User: Here is a nanobody designed against a bacterial SnoaL-like domain-containing protein.

Starting design: QVQLVESGGGLVQAGGSLRLSCAASGSTISNHSVGWYRQAPGKQRELVAAIAPIDVTLYADSVKGRFTISRDNAKNTVYLQMNSLKPGDTAVYYCNLKFLMFGGKDDYWGQGTQVTVSS

Target: MKNNLLFMTFLLTSILSSCKQEPKPDPAIELGRTNAEMTSKVHDLFSKNQFDECTKYATPNVQIVAHSMGASFNGQEEFLNFMAGFKQAFPDMVITHNNILGIGEKVAVEFTAIGTHTGPLQTPNGAIPASGKKVELKVSEFWEWKDGKISKITNYQDAVSLLRQIGAM

A model of the two together, with the target as the first chain:
Amino acid sequence: MKNNLLFMTFLLTSILSSCKQEPKPDPAIELGRTNAEMTSKVHDLFSKNQFDECTKYATPNVQIVAHSMGASFNGQEEFLNFMAGFKQAFPDMVITHNNILGIGEKVAVEFTAIGTHTGPLQTPNGAIPASGKKVELKVSEFWEWKDGKISKITNYQDAVSLLRQIGAM
Amino acid sequence: QVQLVESGGGLVQAGGSLRLSCAASGSTISNHSVGWYRQAPGKQRELVAAIAPIDVTLYADSVKGRFTISRDNAKNTVYLQMNSLKPGDTAVYYCNLKFLMFGGKDDYWGQGTQVTVSS
Repeated sequence: MKNNLLFMTFLLTSILSSCKQEPKPDPAIELGRTNAEMTSKVHDLFSKNQFDECTKYATPNVQIVAHSMGASFNGQEEFLNFMAGFKQAFPDMVITHNNILGIGEKVAVEFTAIGTHTGPLQTPNGAIPASGKKVELKVSEFWEWKDGKISKITNYQDAVSLLRQIGAM
Repeated sequence: QVQLVESGGGLVQAGGSLRLSCAASGSTISNHSVGWYRQAPGKQRELVAAIAPIDVTLYADSVKGRFTISRDNAKNTVYLQMNSLKPGDTAVYYCNLKFLMFGGKDDYWGQGTQVTVSS
């Protein structure tokens, strides 16, 4: 009886000790969660036209690869230009996130940008004048963070759908 | 062809002021981005100030509160007002015009203007 009680007490103590020990968070999962939250924050700043605040989140040598534009933007000034170009054509554009996934230094985000075409949209063939049409633009981006700063954004958007929605196709 | 011509550089005592001008020809500057960069001897070229479409401005931390960028679309000219100049502001200052185009990006550079700040 005493040996059975001691065995039961030892087993119960071992079980409770294991249950009290929280698993350590995976550093890559925790970092990814933080970077995803910061990505969402930067998108919200863009929606509010706070571009100077957006650039404070970027490294001095940040790169934006804009595949739908066939161009890359390098440094904080060109990052500001990339954002301001969209807001020139669509001053009221607002981002709503559909999916955001972060692990380690990388974030993948899918979002919808909704706005009204009330300013010129610059193209190699000249500016497309304001059409007054409302647009829903589907976008995916891949962000790379380094030490809490944006080092790279790769941007994909459906340019054919955009042009069709504003009546340019 | 697009050309950018900087002017207004020179020698000035610390604490003084200069106003740089960047006159553009061959394209308008309205609805585009214009930046001022500087390069001191032995240093990399660095952004000083920029004015983007919709007139959003950006300043390097080292010049914030002392320098002001502006543009006059009617004169097709961008200005950099430089106040409270320091010897560390000594550099060649370059004007840069960037076209943001759906489907591409182009940029153009001026030849530069020397700014020298004596202690």

How does the binder sit?

Reply: Its CDR1 and CDR2 meet the target's helical residues Phe51, Asn81 and Gln88, while framework and CDR2 side chains surround target Glu77. CDR3 forms backbone hydrogen bonds with target loop residues Met69 and Gln122. Numbering is sequential along each chain, with no antibody scheme. All structures and changes in binding here are computed, not measured.

User: Does arginine in place of Pro53, in CDR2, compromise recognition of the target?

Reply: No, predicted recognition is essentially unaffected. Proline rests against the target's Gln88, whereas arginine hydrogen-bonds to it. Binder Asn31 loses a hydrogen bond to that same glutamine, so the changes may cancel. The starting design remains the parent, the best so far, on which the next mutation is made.

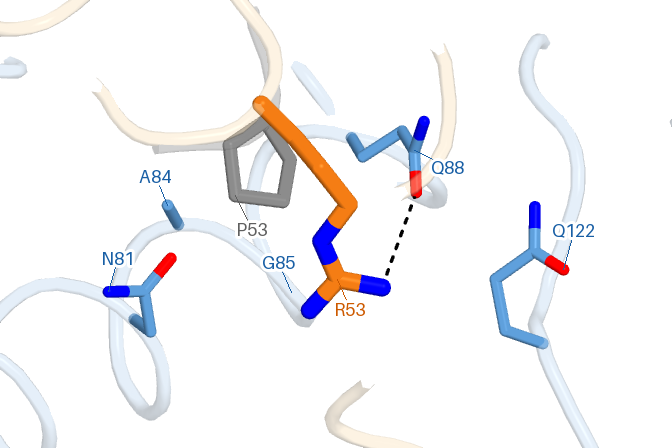
Arginine (orange) in place of Pro53 (gray), with target residues in blue, including Ala84, Gly85 and Gln88. Dashes in these pictures mark polar contacts in a single prediction; a bond that most other predictions lack is treated as absent in the text.

User: True or false: threonine in place of Val34, in CDR1, would favor binding.

Reply: False; modelled binding stays about level. Valine has no lasting contact with the target, and threonine only grazes target Glu77. The parent stays.

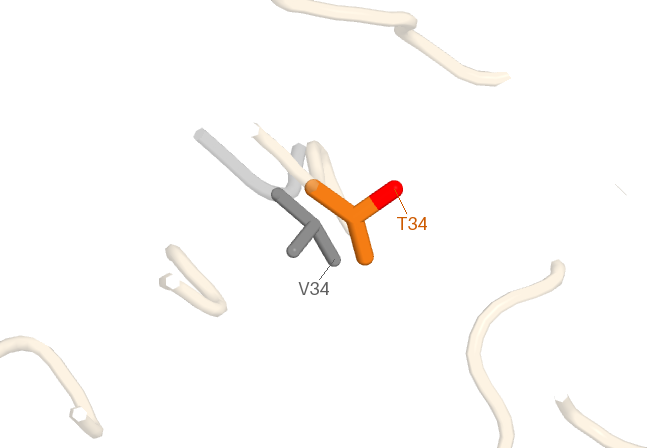
Threonine in place of Val34, with no target residue near enough to show.

User: Would methionine in place of Ile54, in CDR2, be a step backward?

Reply: No, a large predicted step forward. Methionine keeps isoleucine's contacts with the target's Phe51 and Gln88 and also reaches its Lys87. The longer, flexible chain probably fits this helical surface better. This design becomes the parent.

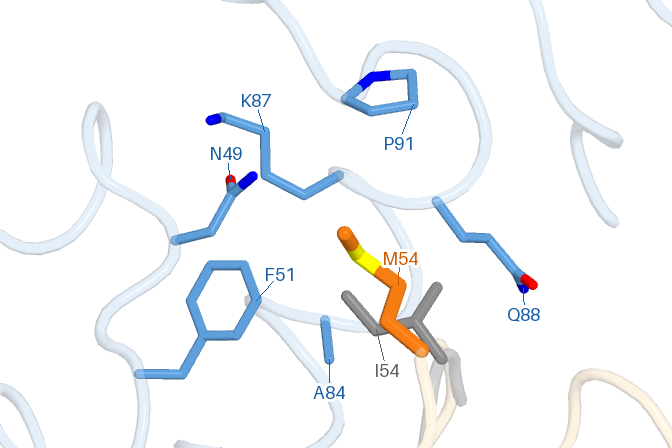
Methionine in place of Ile54, near target Phe51, Lys87 and Gln88.

User: Does leucine in place of Phe102, in CDR3, compromise recognition?

Reply: No, recognition is predicted to improve. Phenylalanine lies against the target's Met69, Ala159 and Leu162. Leucine meets target Leu163 instead and preserves the backbone hydrogen bond to target Gln122. A smaller hydrophobic group may settle more easily here. The mutation is carried forward.

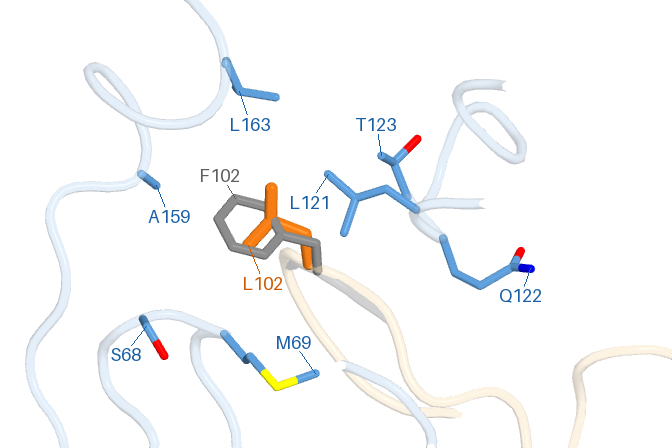
Leucine in place of Phe102, near target Met69, Gln122, Ala159 and Leu163.

User: True or false: relative to the parent, isoleucine in place of Met101, in CDR3, would favor binding.

Reply: False; it is expected to disfavor binding. Both side chains lie along the target's Gln122, Thr123 and Pro124, so the contacts don't explain the decline. Methionine stays.

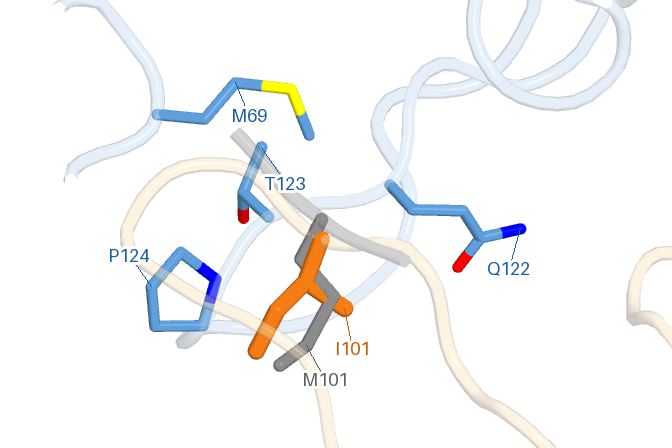
Isoleucine in place of Met101, beside target Gln122, Thr123 and Pro124.

User: Would arginine in place of Lys98, in CDR3, set the binder back?

Reply: No, the prediction is more like standing still. In this parent, lysine only brushes the target's Glu77, Glu78 and Asn81. Arginine forms salt bridges with both glutamates and a hydrogen bond with the asparagine, but the cost of shedding water may offset them. Lysine is kept.

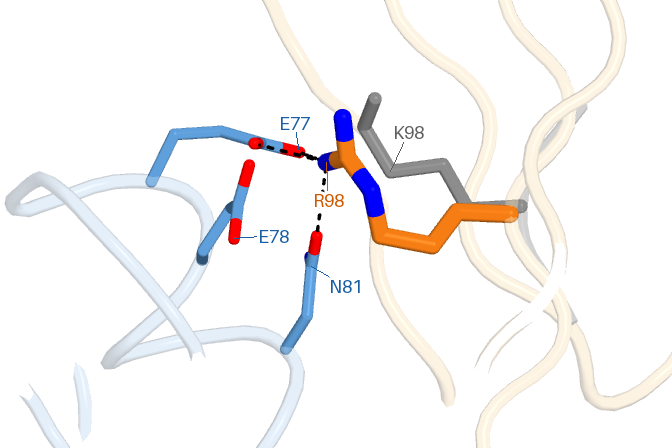
Arginine in place of Lys98, with target Glu77, Glu78 and Asn81.

User: Does proline in place of Gly104, in CDR3, compromise recognition?

Reply: Yes, predicted recognition suffers badly. Glycine's backbone hydrogen bond to target Met69 disappears, and proline merely skims target Glu78. Binder Leu102 also loses its backbone bond to target Gln122. Proline lacks an amide hydrogen and restricts the backbone, which probably unseats the loop. The parent is unchanged.

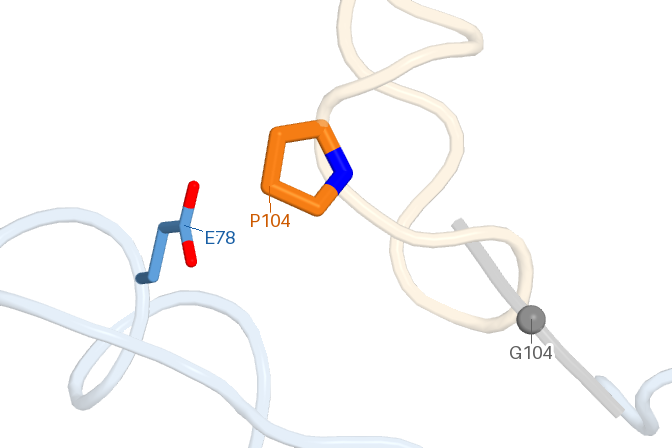
Proline in place of Gly104, near target Glu78, with the old binder laid onto the new pose.

User: True or false: isoleucine in place of Ala52, in CDR2, would favor binding.

Reply: False; computed binding weakens. Alanine touches target Leu80, and isoleucine adds target Asn81. However, binder Val56 leaves target Phe51, and binder Gly103 loses its backbone bond to target Met69, suggesting that the bulk shifts the binder. Alanine stays.

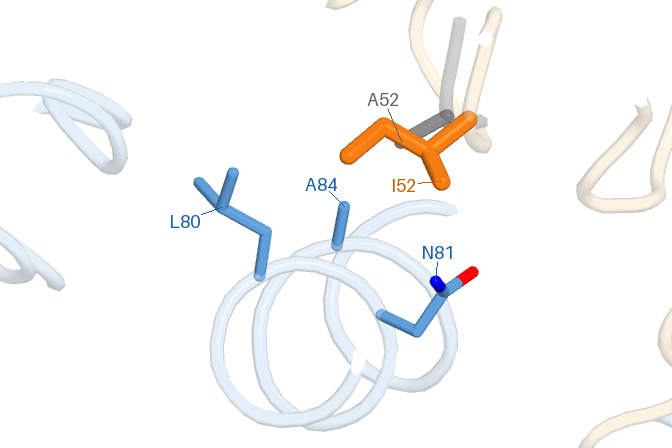
Isoleucine in place of Ala52, beside target Leu80, Asn81 and Ala84.

User: Would phenylalanine in place of Lys98 be a step backward?

Reply: Yes, predicted binding worsens. The ring presses against the target's Phe73, Glu78 and Asn81, where lysine makes only glancing contact. That packing apparently cannot replace a positive charge beside an acidic patch. The mutation is dropped.

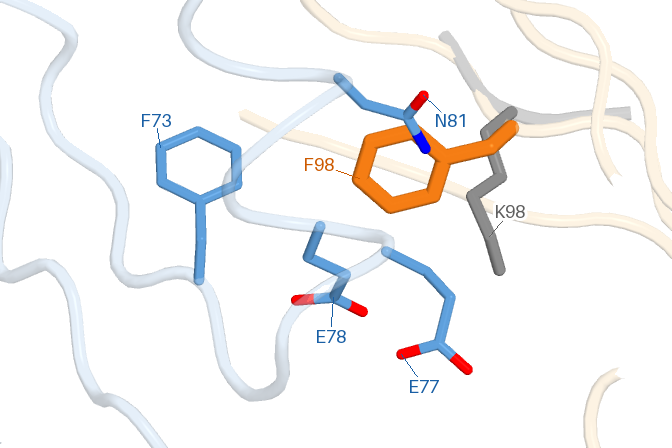
Phenylalanine in place of Lys98, with target Phe73, Glu77, Glu78 and Asn81.

User: Does threonine in place of Pro53 compromise recognition?

Reply: Yes, recognition is compromised in the model. Proline now rests on the target's Ala84, Gly85 and Gln88. Threonine hydrogen-bonds to the backbone of the first two and still touches the third, but binder Asn31 trades its backbone bond to that glutamine for a side-chain one and leaves target Pro120. The rearrangement may cost more than it gains, and proline stays.

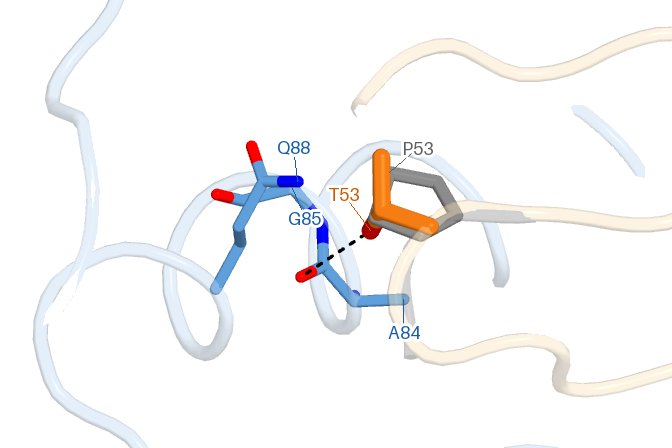
Threonine in place of Pro53, beside target Ala84, Gly85 and Gln88.

User: True or false: tryptophan in place of Gly104 would favor binding.

Reply: False; it is predicted to disfavor binding. Tryptophan reaches the target's Thr123 and Pro124, but the backbone bonds from binder positions 103 and 104 to target Met69 vanish, as does the one from binder Leu102 to target Gln122. Glycine, which is retained, seems to permit the loop shape these bonds need.

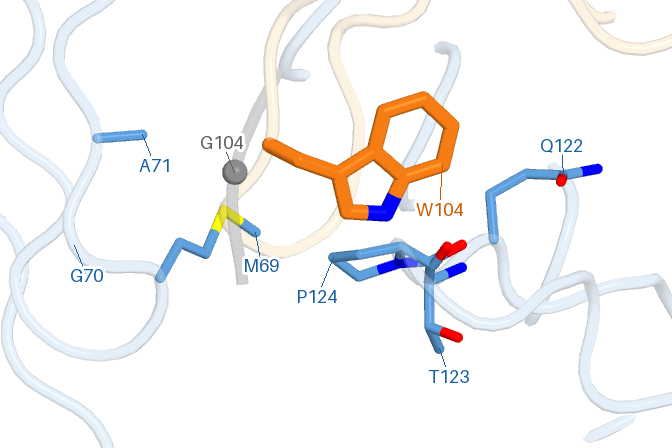
Tryptophan in place of Gly104, near target Met69, Gln122, Thr123 and Pro124.

User: Would asparagine in place of Lys98 be a setback?

Reply: Yes, modelled binding worsens sharply. Of lysine's faint contacts, only that with target Asn81 remains, and binder Met101 and Leu102 lose contacts with the target's Thr123 and Gln122, respectively. Together, the steps at this position suggest that a long, positive side chain matters even without close contact. Lysine remains.

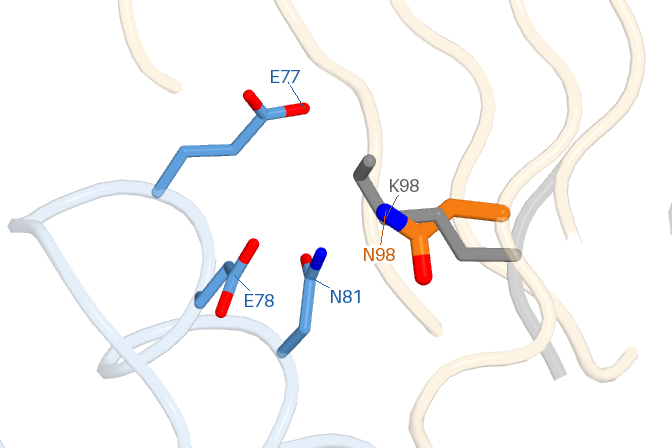
Asparagine in place of Lys98, with target Glu77, Glu78 and Asn81.

User: Does isoleucine in place of Leu58, in CDR2, compromise recognition?

Reply: No, predicted recognition is about the same. Isoleucine keeps leucine's contact with target Glu77 and adds target Leu80, while binder Ser33, Ala50 and Ala52 lose packing. It looks like an even trade, and the parent stands.

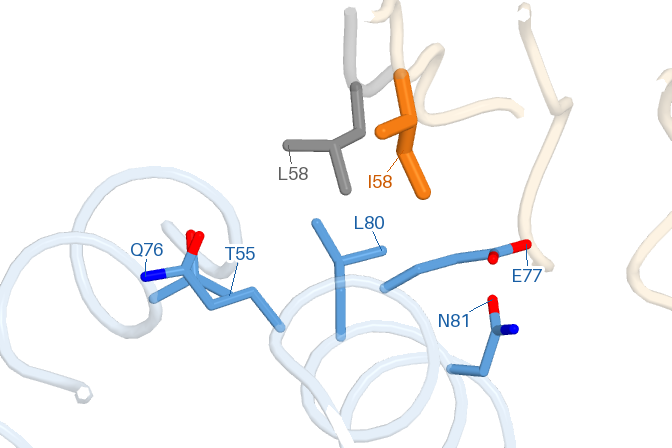
Isoleucine in place of Leu58, near target Glu77 and Leu80.

User: True or false: isoleucine in place of Leu100, in CDR3, would favor binding.

Reply: True, according to the prediction. Both touch the target's Phe73 and Asn81, but isoleucine exchanges target Phe82 for Gly85, and binder Lys105 gains contact with target Ala71. Branching nearer the backbone may suit this helix face. This design becomes the parent.

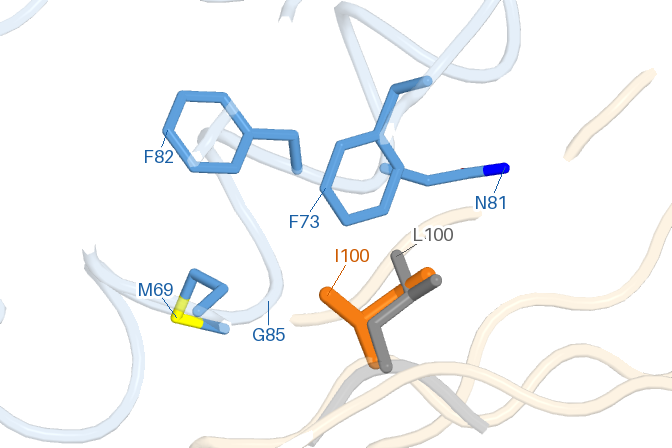
Isoleucine in place of Leu100, among target Phe73, Asn81, Phe82 and Gly85.

User: Would glycine in place of Leu58 be a step backward?

Reply: Yes, expected binding worsens greatly. Leucine leans on target Glu77, whereas glycine makes no stable contact. Binder Ser33, Ala52 and Val56 also lose their packing against the target's Asn81, Leu80 and Phe51, respectively, so bulk here probably braces the neighborhood. Leucine is kept.

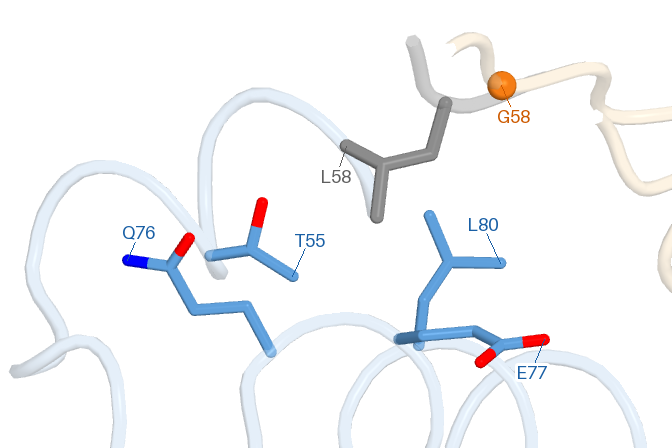
Glycine in place of Leu58, near target Glu77 and Leu80.

User: Does tyrosine in place of Ala50, in CDR2, compromise recognition?

Reply: Yes, predicted recognition declines. Alanine touches target Glu77, and tyrosine extends to the target's Leu80 and Asn81 as well, while binder Ile100 loses target Gly85. The ring may crowd the helix. Alanine stays.

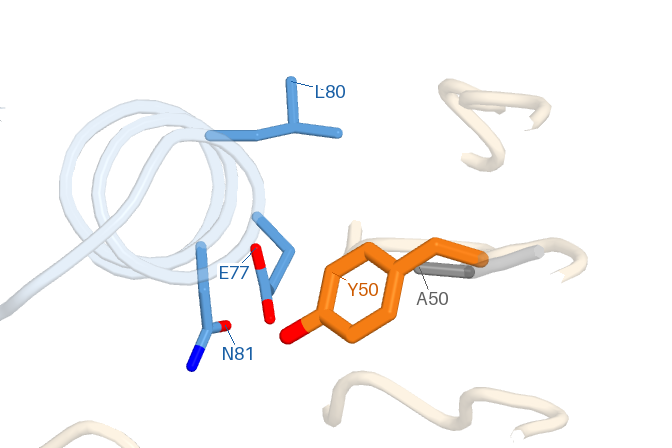
Tyrosine in place of Ala50, beside target Glu77, Leu80 and Asn81.

User: Which design comes out best?

Reply: The one with methionine in place of Ile54, isoleucine in place of Leu100 and leucine in place of Phe102. It is predicted to bind far better than the start, and its interface is modelled with confidence.

Final design: QVQLVESGGGLVQAGGSLRLSCAASGSTISNHSVGWYRQAPGKQRELVAAIAPMDVTLYADSVKGRFTISRDNAKNTVYLQMNSLKPGDTAVYYCNLKFIMLGGKDDYWGQGTQVTVSS

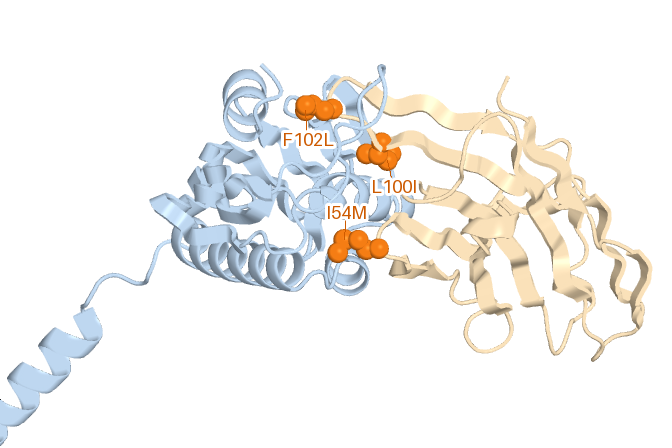
The final complex, with the target pale blue, the binder pale orange and the side chains that differ from the start as orange spheres.

User: What does this target want from a binder?

Reply: The predictions favor hydrophobic side chains of the right shape: Met54 against the target's Phe51, Lys87 and Gln88, Ile100 against its Phe73, Asn81 and Gly85, Met101 along its Gln122 to Pro124, and Leu102 against its Leu163.

They also favor leucine or isoleucine at binder position 58, lysine or arginine at 98 near the target's glutamates, and glycine at 104, preserving CDR3's backbone bonds to target Met69 and Gln122. Proline suits binder position 53, although arginine is tolerated in the starting design.

In the binder, they disfavor bulk at 50 and 52, threonine at 53, isoleucine at 101, removing the side chain at 58, losing the charge at 98, and proline or tryptophan at 104. Extra contacts alone do not ensure better predicted binding, especially when existing ones are lost.